Interviewer: What surface of the target does this minibinder cover?

Designer: A patch on a DUF3293 domain-containing protein from Bacteroidota, made of a helix face, neighboring strands and loops, where hydrophobic side chains lie among polar and charged ones.

Interviewer: The target sequence is: MEITNDLILAYTNTKFHVFIPAIIIEIGKRNEDLDSLIKGDEQVEWAYLTAYNPYSKELTDKENLKRQSQLLSKISDYKFYEGEGVGEDPTWKPERSILIVGIPKNEAISSGREFEQNAIVYGKINEVPELIILN

The 85-residue starting binder is: MKYIFDLSNYPKFKDIKIELEDYGDDVYELVFRNKKGEVLPITVMVVKGILYINFDKEKNPYYEILEDLIKFLEEKGIKVKLINN

Co-folded model of the target and the binder:
């Protein structure tokens, strides 16, 4: 999959929601509520992933729900929180997503590749969230 | 096909609608909506007959309906896996 500057900008401008507790994660911006959540779970790192719409190809809700269930099953040993990624383009449906607490960076990358994603979001407490391109 | 969870016994949630959407092939989605129809920040998925509910009793405002919600889902043949509880 080729990554264009437009796609990178779209990810960078996406708001990565966590539903409960309510948190909005943004690339490159410190987030004290997120840091407190991760620290409260006694971890130091996290990743934000989805299985929706592999390589940004829109699938049906049914297909995406099946893929998300497979992701949840794979990472079920980690504490996680549900959310959704909401891009700037209002015609693009929000993508159900998960915040995975305590997952190592290389495992998060491997999971994103397994579920055919162009990118993931990864971070450590007290650092800015980072976009990691996977192609 | 949608199924509506009966909230008549929970007056503090009178402005909330909880719907189970059936996509076929044992794929379901449980959706919570406010009275404006807006999707609330807690939405639950069911795939292959297993519902993954991320339930943290300290943070989840809907914890008191959980037992009746599980019963409703089991009547549809759906098993529930509670996570982060």

How should I read the outcomes?

Designer: The structures are computed, so every effect on binding is a prediction, not a measurement. Each variant is built on the running best and compared with it.

Interviewer: I'm tempted to drop Ile42Phe, in the binder's fourth strand. The start has no reliable pose, so Ile42 has no known partners. Would I miss a better binder?

Designer: Probably not; predicted binding seems to decline. The pose stays uncertain, so contacts can't explain why.

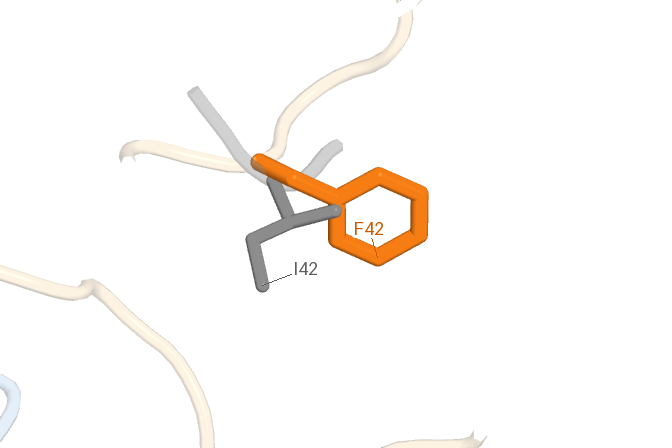
Ile42Phe, old binder overlaid on the new pose, with the old side chain gray and the new orange; target residues, blue elsewhere, are too distant to draw. The close-ups each come from a single predicted structure, whose polar contacts are dashed; a bond that most other predictions lack is treated as absent in the text.

Interviewer: Is Val27Phe, in the third strand and also without known partners, a weaker or stronger binder?

Designer: Weaker, the prediction says. The added ring brings no settled pose, and the start remains the running best.

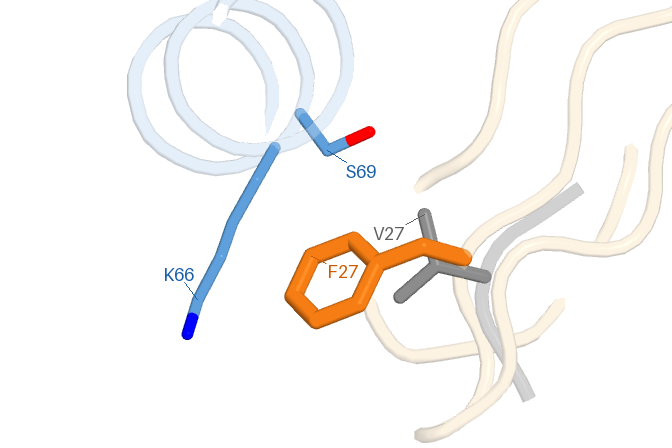
Val27Phe, old binder overlaid on the new pose, with target Lys66 and Ser69.

Interviewer: True or false: Glu29Arg, reversing a charge on that same unplaced strand, would cost some binding.

Designer: True, predicted binding is lost. The charge may matter, but neither version docks clearly enough to tell.

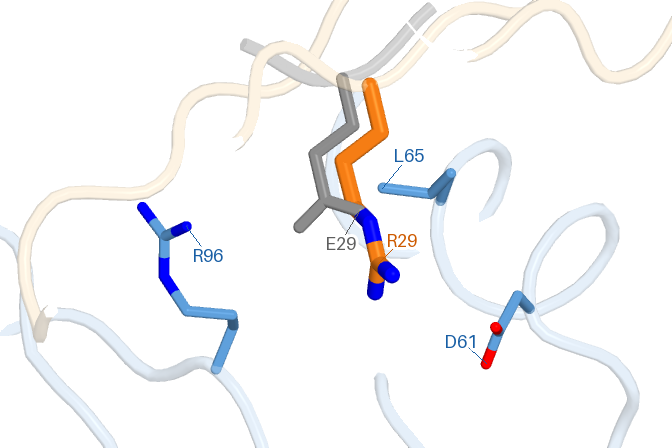
Glu29Arg with target Asp61, Leu65 and Arg96.

Interviewer: Pro41Val/Thr43Ala/Val47Ala changes the fourth strand and the following loop, whose contacts are still undefined. Is it likely to make the binder stickier?

Designer: Yes, it is predicted to be stickier and becomes the running best. A pose emerges: Val41 rests on target Ile20, Ala43 makes a backbone hydrogen bond to target Glu82, and Ala47 grazes target Ser69. Replacing proline may regularize the strand, and the alanines may allow a closer approach, but no single swap can take the credit.

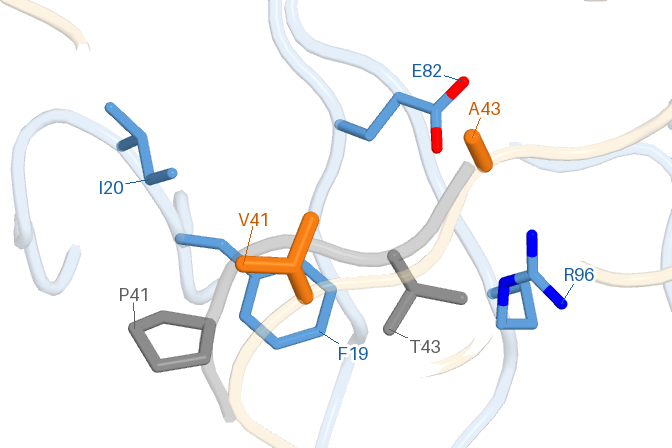
Thr43Ala and Pro41Val, old binder overlaid on the new pose, with target Phe19, Ile20, Glu82 and Arg96.

Interviewer: Val44Ile lengthens a fourth-strand residue that leans on target Leu65. Would skipping it mean missing a better binder?

Designer: No, modeled binding is about the same, so valine stays. Isoleucine only brushes target Glu82 and Arg96, and its extra carbon seems to find nothing useful to fill.

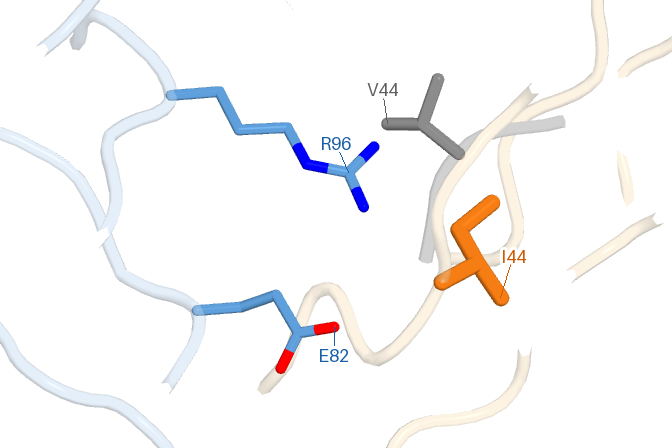
Val44Ile, old binder overlaid on the new pose, with target Glu82 and Arg96.

Interviewer: Binder Asn84, in a loop, hydrogen-bonds to target Phe80's backbone and touches target Tyr81. Is Asn84Phe a weaker or stronger partner?

Designer: Apparently neither, by prediction. The new ring finds no lasting contact, and binder Tyr52 leaves target Phe80. Hydrogen bonds gained from binder Val44 to target Glu82 and from binder Asn54 to target Phe80 may compensate. Asparagine stays.

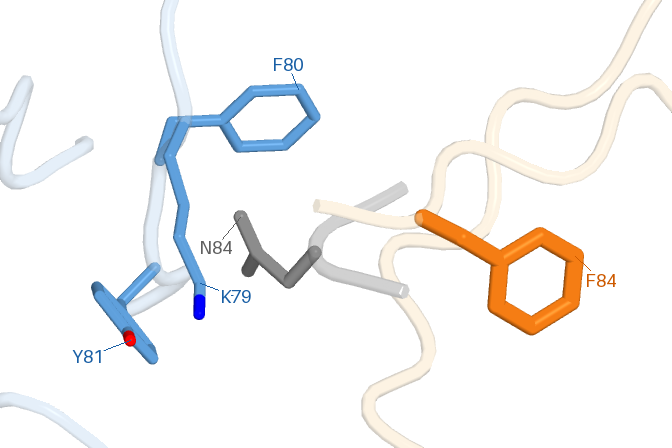
Asn84Phe with target Lys79, Phe80 and Tyr81.

Interviewer: True or false: Met45Ala, trimming a loop residue that just reaches target Ser69, would cost binding.

Designer: False; predicted binding is retained, though the swap isn't carried forward. Alanine makes the same faint contact, suggesting that methionine's long side chain contributes little.

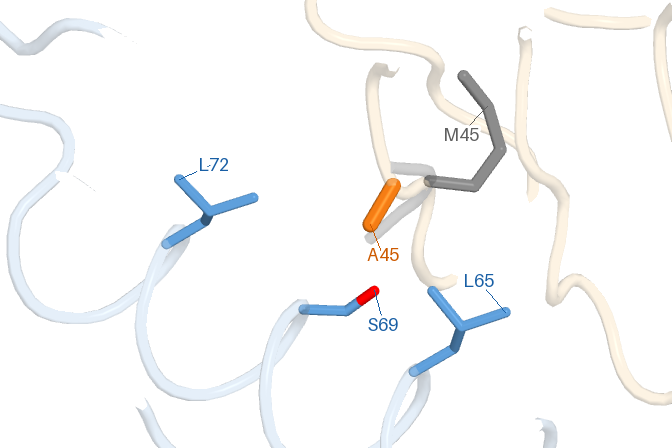
Met45Ala with target Leu65, Ser69 and Leu72.

Interviewer: Binder Ile42 now lies against target Phe19 and Arg96. Is Ile42Ala likely to make the binder stickier?

Designer: Yes, far stickier in the prediction, and it becomes the running best. Alanine keeps both partners, while binder Val44 and Ala47 gain backbone hydrogen bonds to target Glu82 and Ser69, respectively. I infer that the bulky, branched isoleucine holds the strand away and a methyl group lets it settle. That also fits phenylalanine's probable loss here.

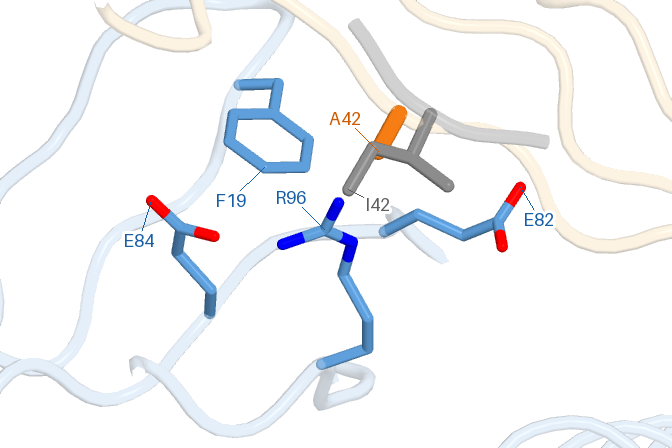
Ile42Ala with target Phe19, Glu82, Glu84 and Arg96.

Interviewer: Consider Glu29His/Val41Pro/Ala43Leu. Glu29 touches target Leu65 and forms a salt bridge with target Arg96, Val41 meets target Ile20, and Ala43 skims target Glu82. Would I miss a better binder by dropping it?

Designer: No, drop it; predicted binding falls sharply, and no dependable pose remains. Histidine removes the negative charge, proline removes a backbone hydrogen-bond donor, and leucine adds bulk. Any of these could be responsible.

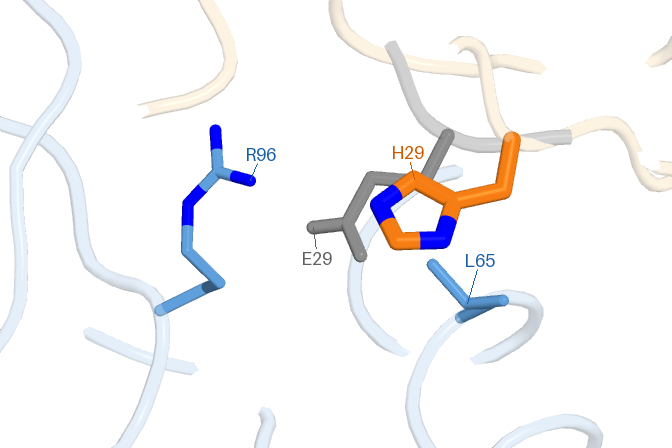
Glu29His with target Leu65 and Arg96.

Interviewer: Binder Leu40, on the fourth strand, makes glancing contact with target Phe19. Is Leu40Trp weaker or stronger?

Designer: Much weaker, it appears from the model. Tryptophan does lie against target Phe19 and Ile20, and binder Asn54 and Lys59 gain contacts. But binder Val39 loses target Phe19, and binder Ala42 loses target Phe19 and Arg96. The large ring probably makes its own contacts by displacing its neighbors.

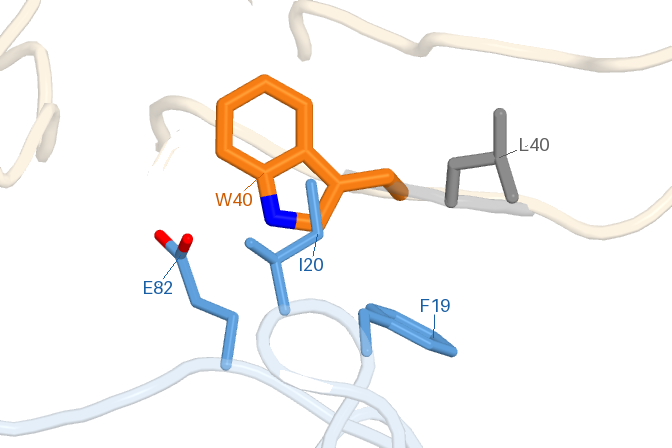
Leu40Trp, old binder overlaid on the new pose, with target Phe19, Ile20 and Glu82.

Interviewer: Leu40Ala/Ala43Val/Ala47Leu alters residues in light contact with target Phe19 and Glu82, plus the one whose backbone bonds to target Ser69. True or false: it costs binding.

Designer: True, the predicted loss is large, and the binder can no longer be placed reliably. Enlarging the two alanines may obstruct a close fit, though losing Leu40 could matter too.

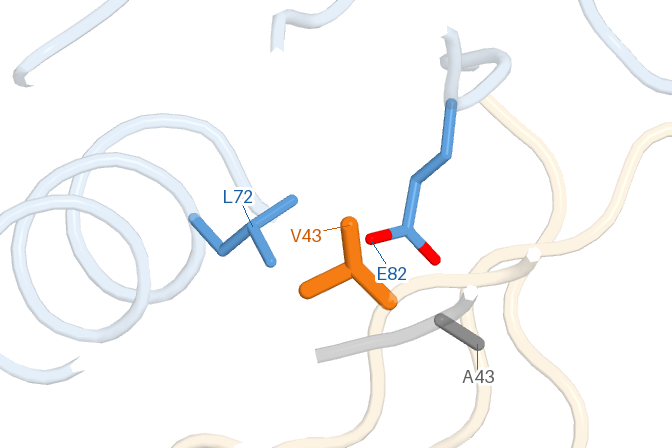
Ala43Val, variant overlaid on the earlier pose, with target Leu72 and Glu82.

Interviewer: Take Tyr23Phe/Val31Ala/Val44Pro. Second-strand Tyr23 covers target Asp61, Lys62 and Leu65, with a backbone hydrogen bond to that lysine. Third-strand Val31 grazes target Arg96. Val44 meets target Leu65, Gln68, Ser69 and Leu72, and its backbone bonds to target Glu82. Likely stickier?

Designer: No, predicted binding is about unchanged, so the running best stands. Phe23 keeps the packing without the hydrogen bond, Ala31 has no stable partner, and Pro44 retains only target Gln68 and Leu72. Backbone bonds to target Ser69 also go. New contacts from binder Val27 to target Lys62 and binder Val46 to target Lys66 may offset the losses.

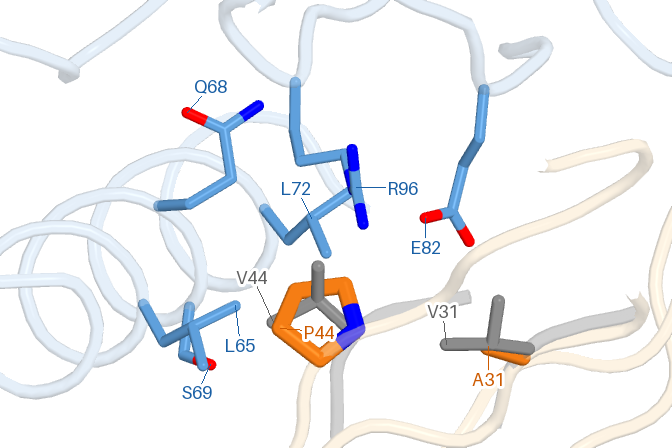
Val44Pro and Val31Ala with target Leu65, Gln68, Ser69, Leu72, Glu82 and Arg96.

Interviewer: Val46Asp puts a charge on a loop residue resting against target Leu72 and Ser73. If I leave it out, do I miss a better binder?

Designer: Yes, keep it; it is predicted to bind far better and becomes the running best. Aspartate touches the same residues, but binder Ala47 gains a backbone-to-backbone hydrogen bond with target Ser69, contact with target Gln70 and a backbone bond to target Ser73. Aspartate often suits tight turns, so it may shape the loop to fit the helix. It shows no salt bridge to the target.

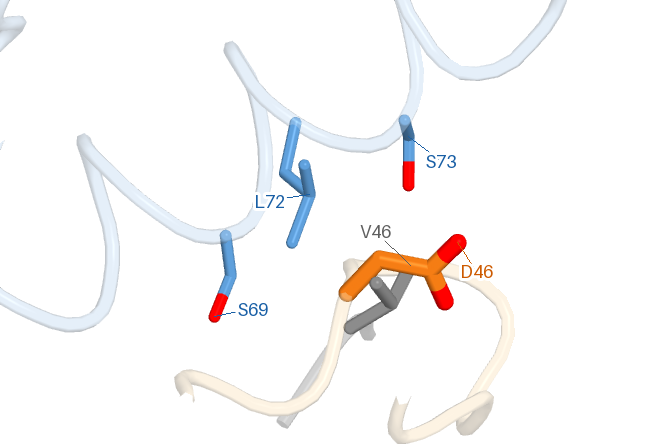
Val46Asp with target Ser69, Leu72 and Ser73.

Interviewer: Is Tyr23Arg/Gly24Pro/Asn60Ser a weaker or stronger partner? Tyr23 holds target Lys62 and Leu65, Gly24 brushes that lysine, and loop residue Asn60 touches target Ile20.

Designer: Far weaker, as modeled. None of the replacements keeps a steady contact, and binder Asp25, Val27 and Val41 lose their packing against target Lys62, Lys66 and Ile20, respectively. Gains elsewhere, including a salt bridge from binder Arg33 to target Glu84, apparently can't make up for that. The swaps' separate effects are unknown.

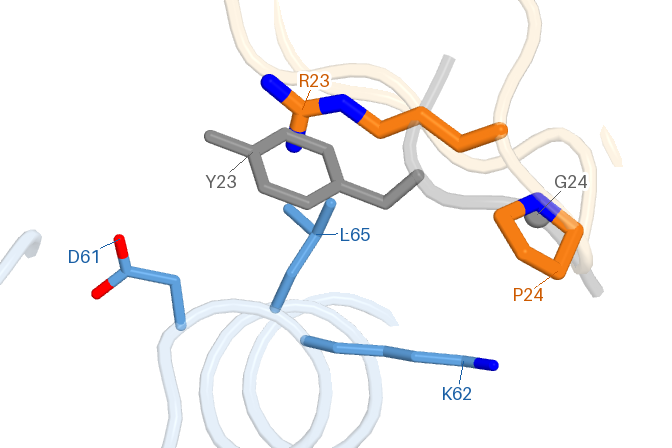
Tyr23Arg and Gly24Pro with target Asp61, Lys62 and Leu65.

Interviewer: True or false: Asp46Ile, at the loop position touching target Leu72 and Ser73, would cost binding.

Designer: True, and the predicted cost is heavy. Isoleucine keeps those partners and binder Tyr62 regains a contact with target Ile20, but the contacts that binder Ala47 gains with aspartate disappear. Valine and isoleucine both branch near the backbone, which supports the idea that loop shape matters more here than hydrophobicity.

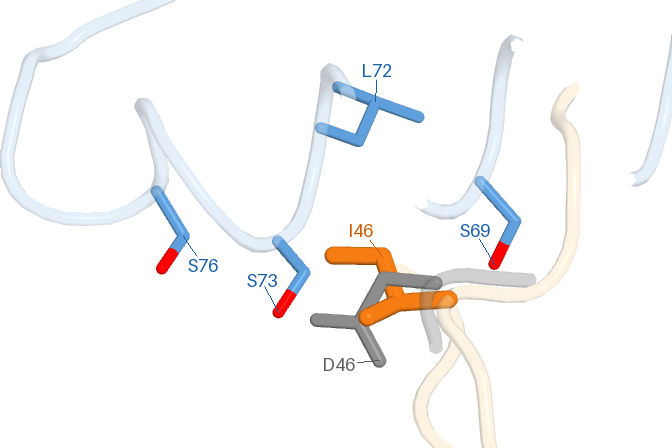
Asp46Ile with target Ser69, Leu72, Ser73 and Ser76.

Interviewer: Is Tyr23Glu/Val27Tyr/Ala42Tyr likely to be stickier? Tyr23 sits on target Lys62 and Leu65, Val27 on target Leu65 and Lys66, and Ala42 on target Phe19 and Arg96.

Designer: No, it is expected to be far less sticky, and its pose is unresolved. Crowding at binder position 42 would fit the other swaps there, but the changes facing the helix could also contribute.

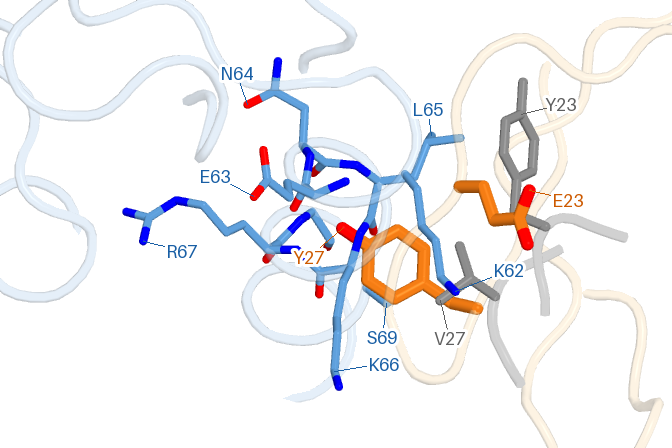
Val27Tyr and Tyr23Glu, variant overlaid on the earlier pose, with target residues Lys62 through Ser69.

Interviewer: I'm inclined to drop Asn84Val, where the asparagine now touches only target Tyr81. Would a better binder slip past?

Designer: No, computed binding is about the same, so asparagine stays. Valine makes a backbone hydrogen bond to target Lys79. Binder Val44 takes over from binder Tyr52 against target Leu72, and binder Asn54 loses its bond to target Ile20's backbone. It looks like an even trade.

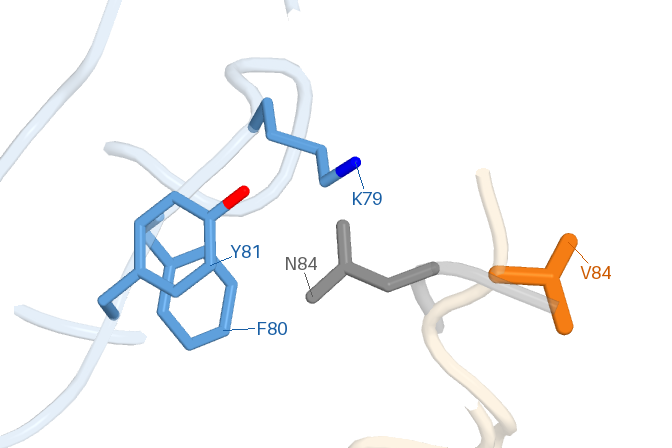
Asn84Val with target Lys79, Phe80 and Tyr81.

Interviewer: Binder Val39, in a loop, leans on target Phe19. Is Val39Thr weaker or stronger?

Designer: Apparently neither, in the prediction, and valine stays. Threonine keeps the contact, probably because it has nearly the same shape despite its hydroxyl.

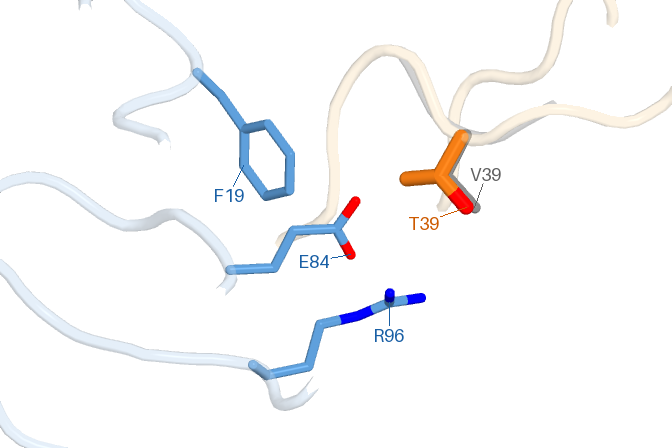
Val39Thr with target Phe19, Glu84 and Arg96.

Interviewer: Which design comes out best overall?

Designer: The one carrying Pro41Val/Ile42Ala/Thr43Ala/Val46Asp/Val47Ala. It is predicted to bind far better than the start, with a confidently modeled interface. Its sequence is: MKYIFDLSNYPKFKDIKIELEDYGDDVYELVFRNKKGEVLVAAVMDAKGILYINFDKEKNPYYEILEDLIKFLEEKGIKVKLINN

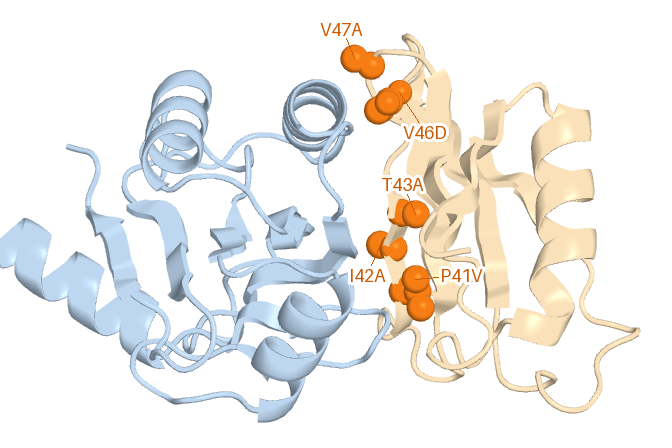
The final complex, target pale blue and binder pale orange, with side chains that differ from the start as orange spheres.

Interviewer: So what does this target want from a binder?

Designer: The predictions favor a strand and loop that bring their backbone close to target Glu82, Ser69 and Ser73. The clearest preferences are for a small alanine at binder position 42, against target Phe19 and Arg96, and for aspartate over a branched hydrophobic residue at 46. Valine at 41 and alanines at 43 and 47 are supported only as a group.

Around that center, the modeled binder lays aromatic Tyr23 and aliphatic Val27 and Val44 against target Leu65. Its acidic Asp25 and Glu29 pair with target Lys62 and Arg96, respectively, and its Tyr52 and Ile83 cover target Phe80, though these contacts aren't individually shown to be essential. Binder positions 39, 44, 45 and 84 tolerate the swaps tried without a predicted gain.

The predictions disfavor tryptophan at binder position 40 and bulk at 42. Less certainly, they argue against enlarging 43 or 47, restoring proline at 41, removing the acid at 29 or replacing the ring at 23 with a charge.